# Side-chain edits on a minibinder against a clostridial lipoprotein

A phenylalanine on a β-strand stands out at this site, flanked by loops carrying valines and charged residues. The target is a periplasmic or secreted lipoprotein from Clostridia, possibly just one domain of it. All structures and effects on binding here were computed, not measured in an experiment.

Target sequence: MSPRLPRVTGKEVIAALKRAGFVVVRDKSGSHKFLSHPEDATRYATVAVHSGKNIPVGTLNEILRTARLTPEEFKKLL

Starting binder: MYEIEGFRLAVAKVPDPDDPSRTLYVAVVTDLKTGKVVMAIASRKSPEDLARKLRYGLSKEAGVDPEIARKIANLYLEVIRAQ

Predicted complex (target, then binder):
């Protein structure tokens, strides 16, 4: 399943998560964006934003695991 | 998740992404009349710190009745302490 993941930036991942209903959670850290879902806060994601750089595949897999999104669902949100 | 006074409160504690040995306390509050999230916050310090920030944010920033904001913050503490 990992070979099916597209190459995406942190900004693109955040946009997709917002389309899935996730919201950015306010905290004091500025280096990463933490997102949670208003209907189930145990669904979460942490996304580092580095301008113009794609997220490593292993990191993207972890993001999707904690957000409980399949690669297919994620691709539809890009 | 929980409902109180026309709001939904979602509660979690998750591994702190910057230090997995620590906990990140999370609350998300939705106004059920509008369906809009009115507060989404976290704390790395404690559930009590989050509850204080939640109460303040709901009343002073989101315009929620101060007594209702207090009840939501107290419910957060009740829920998180039961976990």
């Amino acid at each position: 399943m990992s070979p099916r993941l597209p190459r995406v930036t942190g900004k693109e991942v955040i946009a997709a998560l917002k389309r899935a209903g996730f919201v950015v959670v306010r905290d004091k850290s500025g280096s990463h964006k933490f997102l949670s879902h208003p209907e189930d806060a145990t669904r979460y994601a942490t996304v580092a934003v580095h301008s113009g750089k794609n997220i490593p595949v292993g990191t993207l897999n972890e993001i999707l695991r904690t957000a409980r999104l399949t690669p297919e669902e994620f691709k539809k949100l890009l | 998740m929980y409902e109180i006074e026309g709001f939904r409160l979602a509660v979690a504690k998750v591994p702190d992404p910057d230090d997995p040995s620590r906990t990140l306390y999370v609350a998300v509050v939705t106004d059920l009349k509008t369906g809009k999230v009115v507060m989404a916050i976290a704390s790395r310090k404690s559930p009590e710190d989050l509850a204080r920030k939640l109460r303040y944010g709901l009343s002073k920033e989101a315009g929620v009745d101060p007594e209702i904001a207090r009840k939501i913050a107290n419910l957060y503490l009740e829920v998180i302490r039961a976990q």

The 83-residue binder met the target mainly through three strands. Each variant was compared with the parent sequence, meaning the best design up to that point.

## 1. A10V+P15S

With A10V+P15S, predicted affinity decreased sharply. Val10 pressed against the target's Pro38 and Ala41, which alanine had only grazed, while binder Ala12 lost its contacts with target Ala41 and Thr42. Ser15 also gave up proline's packing on target Tyr44. Either edit could have been responsible, and neither was kept.

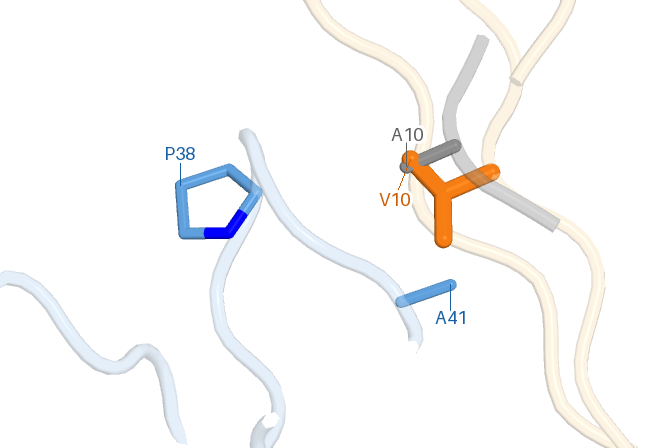
A10V with target Pro38 and Ala41, showing the old side chain in gray, the new one in orange and target residues in blue. The close-ups each come from a single predicted structure, whose polar contacts are dashed; the description keeps to bonds found in a majority of the models.

## 2. A12N

A12N was expected to hurt binding. Alanine had rested on the target's Ala41 and Thr42. Asparagine hydrogen-bonded to the Ala41 backbone but left Thr42. A polar group pays to shed its water, and the new bond probably did not cover that cost.

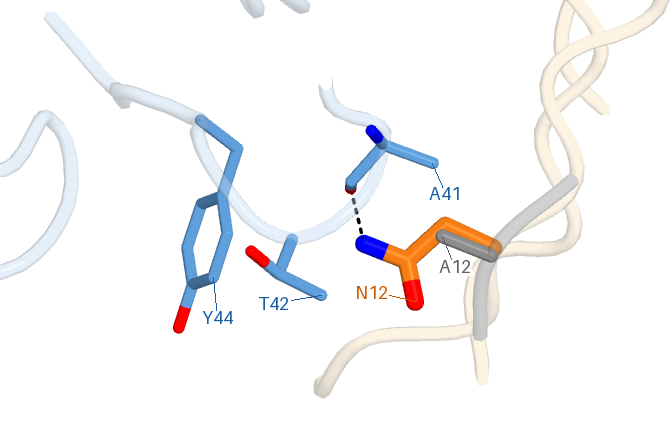
A12N beside target Ala41, Thr42 and Tyr44.

## 3. P15L

Predicted affinity was lower with P15L. The proline ring had lain against target Tyr44, whereas leucine hardly reached it despite being larger. Proline often stacks well on aromatic rings, so shape seemed to matter more than added hydrophobic bulk.

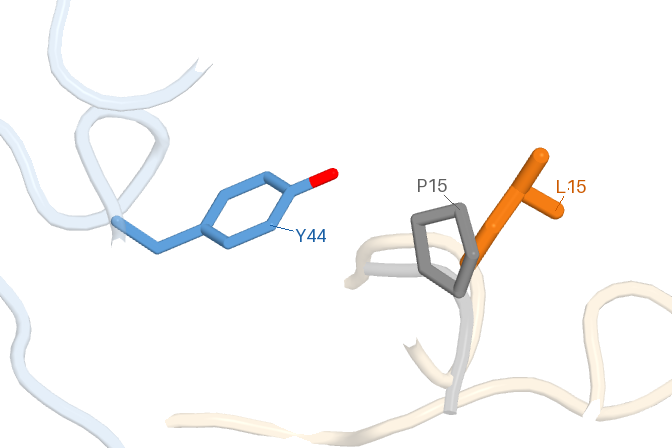
P15L with target Tyr44.

## 4. A10Q

A10Q was expected to be a much weaker binder. Glutamine packed on the target's Pro38 and Ala41 and hydrogen-bonded to the His37 backbone, but binder Ala12 lost touch with target Thr42. This suggested that a larger residue at position 10 props the strand away from the target loop.

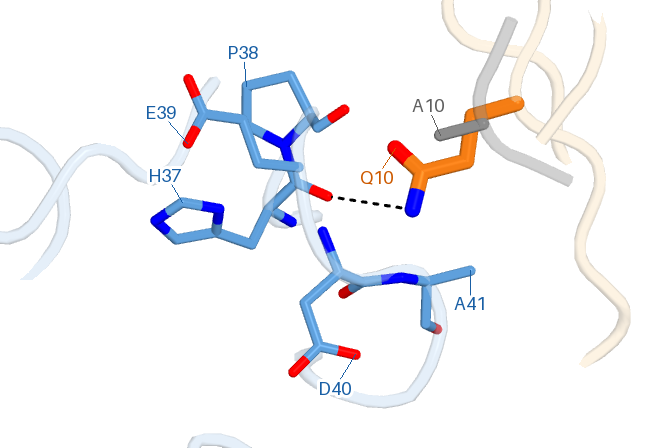
A10Q next to the target stretch from His37 to Ala41.

## 5. V26A

The model made V26A far less likely to bind. Alanine still touched target Phe34, as valine had, but offered less nonpolar surface. Binder Ala12 also came away from target Ala41 and Thr42, so underfilling this central position may have shifted the sheet.

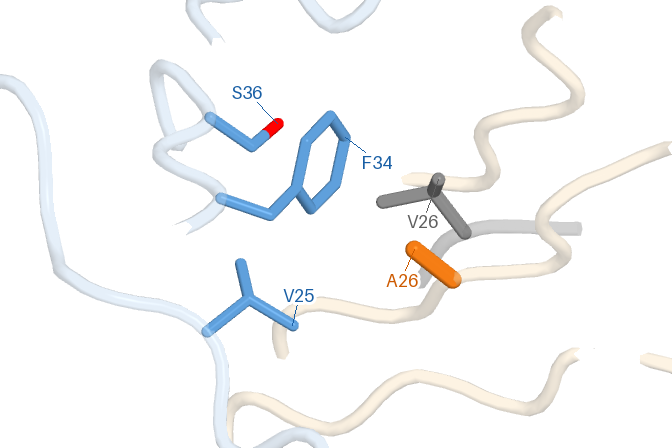
V26A among target Val25, Phe34 and Ser36.

## 6. A40V

A40V caused a large decrease in predicted affinity. Binder Ala40 had packed on target Val25 and formed a backbone hydrogen bond with target Arg26. The variant could not be placed reliably, leaving no new contacts to interpret. Crowding where the two backbones meet was a plausible cause.

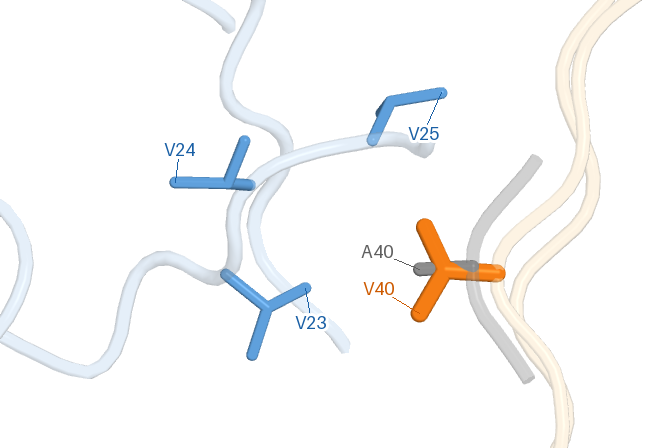
A40V alongside target Val23, Val24 and Val25.

## 7. R44E

R44E left predicted affinity essentially unchanged. The binder's salt bridge to target Asp27 gave way to bridges with target Arg26 and Lys28, and binder Asp16 and Asp18 also engaged Arg26. Meanwhile, binder Val26 left target Phe34, and Ala40 lost its backbone hydrogen bond. Gains and losses may have cancelled, and the parent sequence stayed.

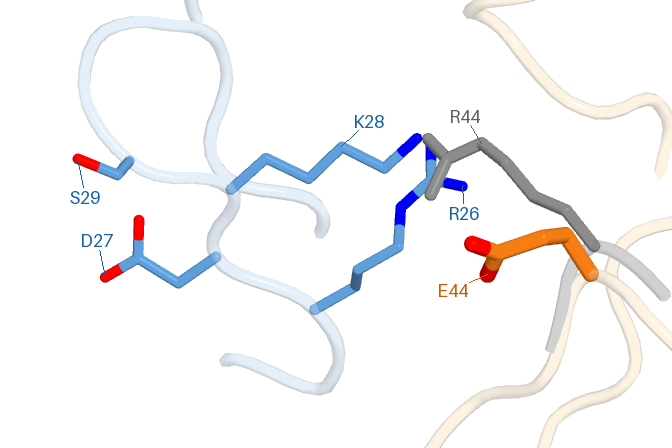
R44E with target Arg26, Asp27, Lys28 and Ser29.

## 8. A10T+P17Y

A10T+P17Y was expected to be a weaker binder. Thr10 packed more closely on the target loop and hydrogen-bonded to its Pro38 backbone. Tyr17 kept proline's contact with target Thr46 and added His32. Binder Ala12 again lost target Thr42, which was consistent with crowding at position 10, although the edits were not separated.

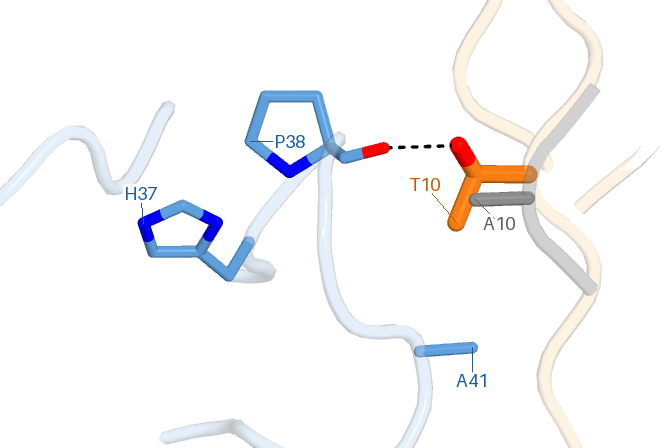
A10T near target His37, Pro38 and Ala41.

## 9. R8I+V37Y

Predicted affinity was much lower for R8I+V37Y. Binder Arg8 had only brushed the target's Pro38 and Glu39, and isoleucine made no lasting contact. Binder Val37 had touched both target Val23 and Pro38, but tyrosine kept only Val23. The ring may have fitted poorly, though losing a positive charge near Glu39 could also have contributed.

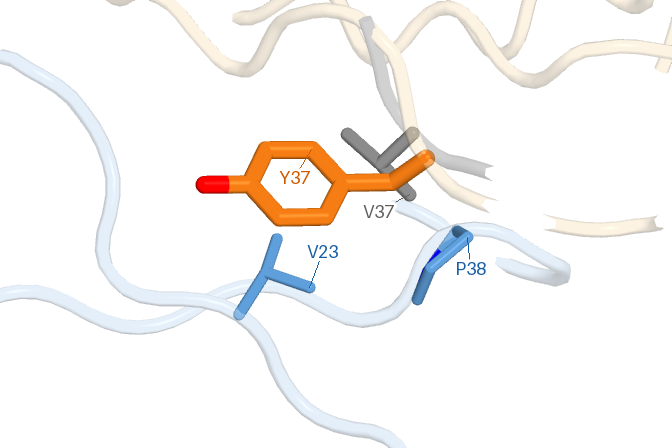
V37Y with target Val23 and Pro38.

## 10. L24A

L24A increased predicted affinity. Alanine retained leucine's contact with target Phe34, and binder Ala42 now reached that ring too. Trimming the side chain probably let the sheet settle more closely around the phenylalanine. This variant became the parent sequence.

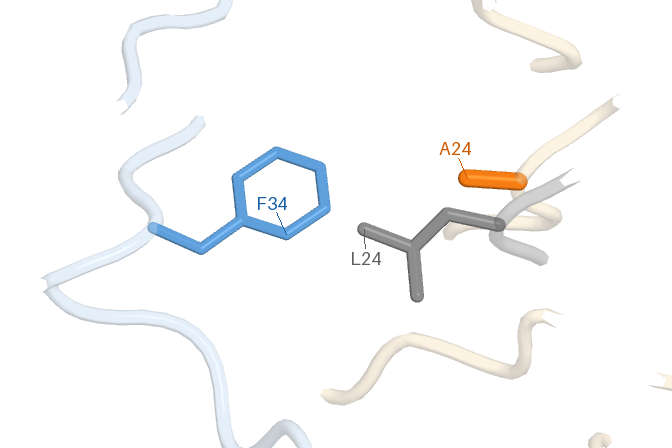
L24A beside target Phe34.

## 11. A12M+R44A

A12M+R44A was expected to hurt binding greatly. Met12 exchanged alanine's contact with target Thr42 for one with Ser36, and binder Val37 lost target Pro38. Ala44 dropped the salt bridge to target Asp27 and, unlike the earlier glutamate, supplied no replacement. Both crowding and lost charge pairing were possible explanations.

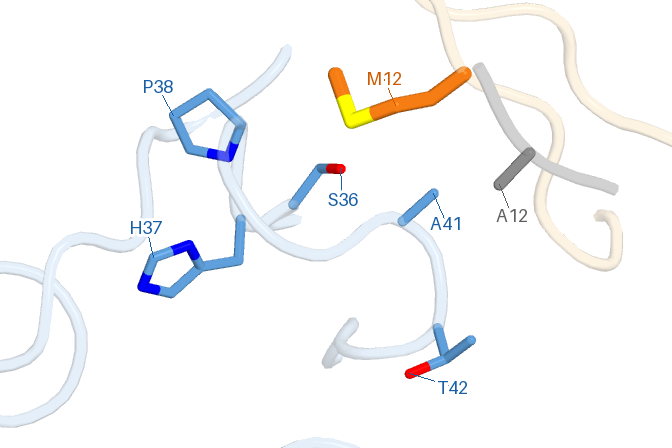
A12M amid target Ser36, His37, Pro38, Ala41 and Thr42.

## 12. M1F+A10Q

With M1F+A10Q, the design was much less likely to bind, by the model. Phe1 lost methionine's packing on target Glu39, while Gln10 reached over to hydrogen-bond with that residue's backbone. A10Q alone had already caused a large predicted loss, so this said little about M1F.

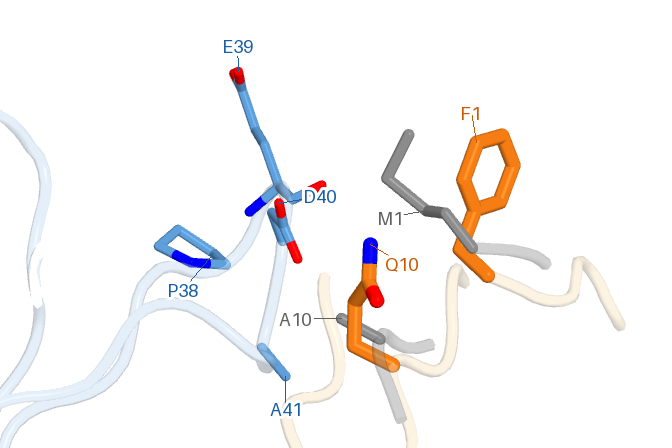
A10Q and M1F with target Pro38, Glu39, Asp40 and Ala41.

## 13. M1N+A42Q

Predicted affinity decreased with M1N+A42Q. Asn1 replaced packing on target Glu39 with a hydrogen bond to its backbone. Gln42 touched the target's Val25 and Phe34 but lost alanine's backbone hydrogen bond to Arg26, and binder Arg44 let go of target Asp27. Disturbed strand pairing was a reasonable suspect, though A42Q was never tried alone.

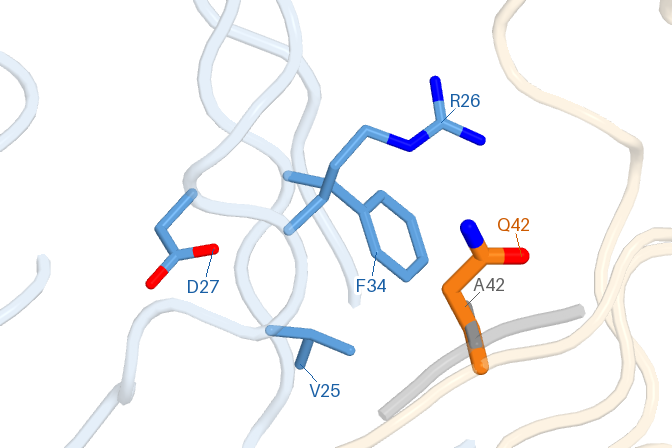
A42Q among target Val25, Arg26, Asp27 and Phe34.

## 14. M1K+A40M

M1K+A40M had a far lower predicted affinity. Lys1 scarcely met target Glu39, despite their opposite charges. Met40 preserved alanine's contacts and added target Val23, so the contacts did not readily explain a drop this large. Together with A40V, it hinted that position 40 tolerates little bulk.

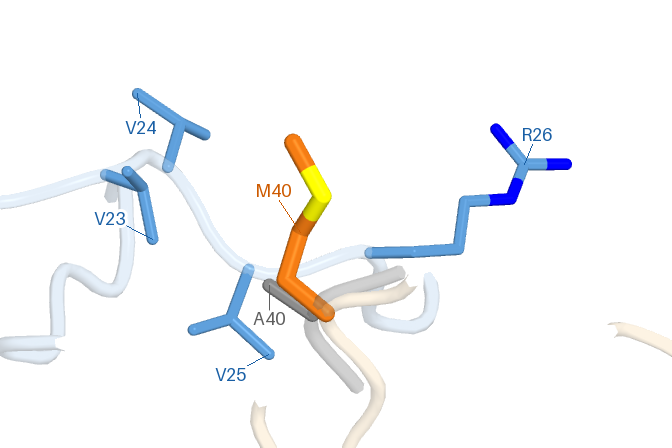
A40M along target Val23, Val24, Val25 and Arg26.

## 15. V14F

V14F was expected to weaken binding. Valine had packed on target Tyr44, and phenylalanine touched both Tyr44 and Phe34. However, binder Pro15 lost its own contact with Tyr44, so the new ring appeared to displace a useful neighbor.

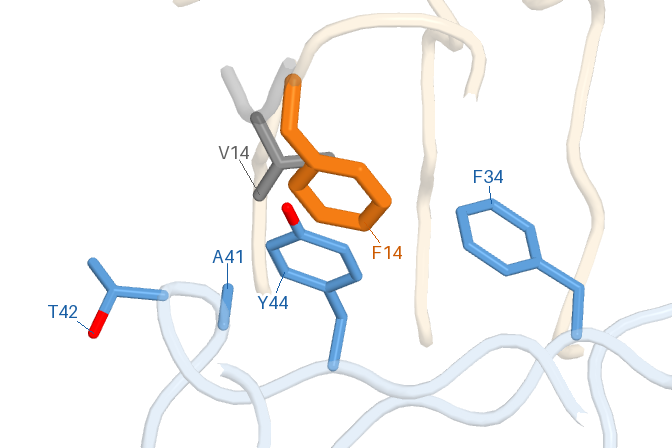
V14F with target Phe34, Ala41, Thr42 and Tyr44.

## 16. V26I+M39F

V26I+M39F was expected to be a stronger binder. Ile26 kept valine's contact with target Phe34 and extended to Ser36. Phe39 lay against target Arg26, which methionine had barely reached, and binder Arg44 gained a contact with target Phe34.

Isoleucine may have filled spare room, and aromatic rings generally pair well with arginine, but neither edit could be credited alone. Both joined L24A in the parent sequence.

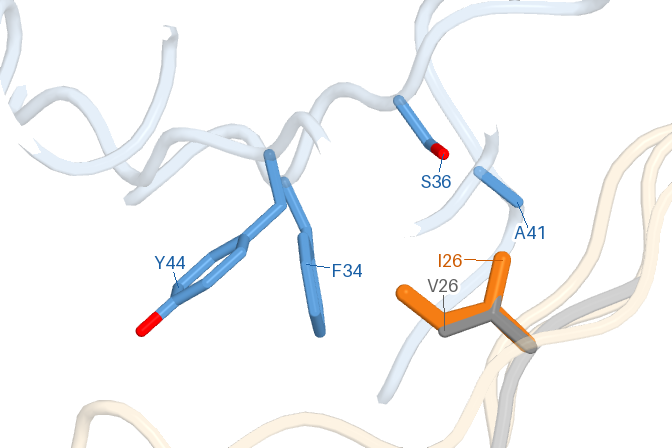
V26I among target Phe34, Ser36, Ala41 and Tyr44.

## 17. E61I

Predicted affinity was about the same with E61I. On the binder's helix, a salt bridge to target Arg26 became a nonpolar contact with the same residue. Arginine offers a hydrocarbon stem as well as a charge, which may explain why either served. Glu61 was retained.

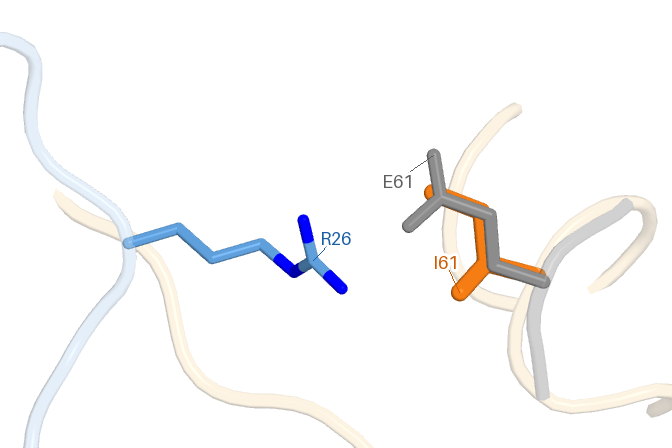
E61I with target Arg26.

## 18. V28N

V28N made binding far less likely, by the model. Asparagine kept valine's contact with target Pro38 and hydrogen-bonded to target Ser36 and the His37 backbone, while binder Ile26 lost Ser36. Placing an amide in this largely nonpolar patch probably cost more than the bonds returned.

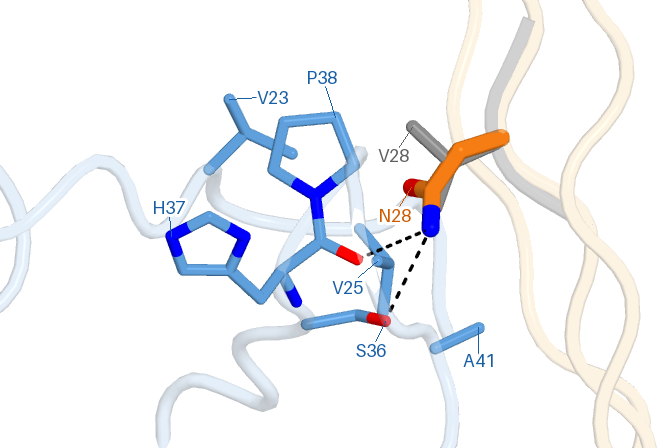
V28N surrounded by target Val23, Val25, Ser36, His37, Pro38 and Ala41.

## The resulting design

The best design was variant 16, carrying L24A+V26I+M39F. Its predicted affinity was much higher than the starting binder's, and its interface was modelled with confidence.

Final binder: MYEIEGFRLAVAKVPDPDDPSRTAYIAVVTDLKTGKVVFAIASRKSPEDLARKLRYGLSKEAGVDPEIARKIANLYLEVIRAQ

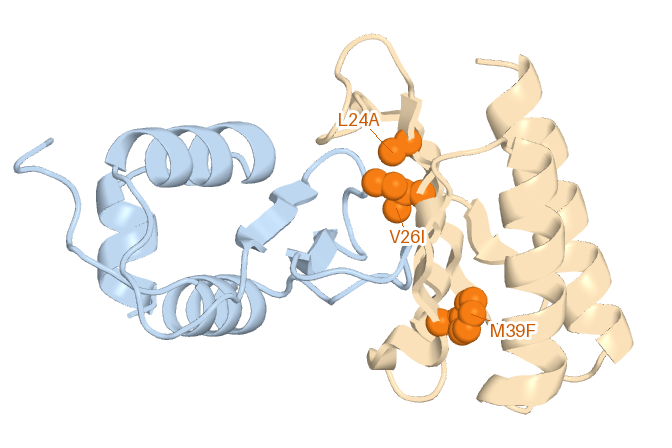
The final complex, with the target in pale blue, the binder in pale orange and side chains that differ from the start as orange spheres.

## What the predictions favor at this site

The predictions favored a close, mostly nonpolar fit around target Phe34, with alanine at binder position 24 and a branched hydrophobic residue at 26. Nearby, binder Val14 and Pro15 suited target Tyr44, and binder Val28 and Val37 covered target Pro38.

Binder positions 40 and 42 paired through their backbones with target Arg26, and alanine fared best at both. Binder Phe39 and Ile41 packed on that arginine, although Phe39 was only tried together with Ile26. There was more freedom at binder position 44, which accepted either charge, and at 61, which accepted glutamate or isoleucine.

The predictions argued against enlarging binder Ala10 or Ala12 beside the target's Pro38–Thr42 loop, adding bulk at binder positions 14 or 40, and shrinking position 26 to alanine. They also disfavored amides at binder positions 10, 12 and 28, where new hydrogen bonds came with lost packing and lower predicted affinity.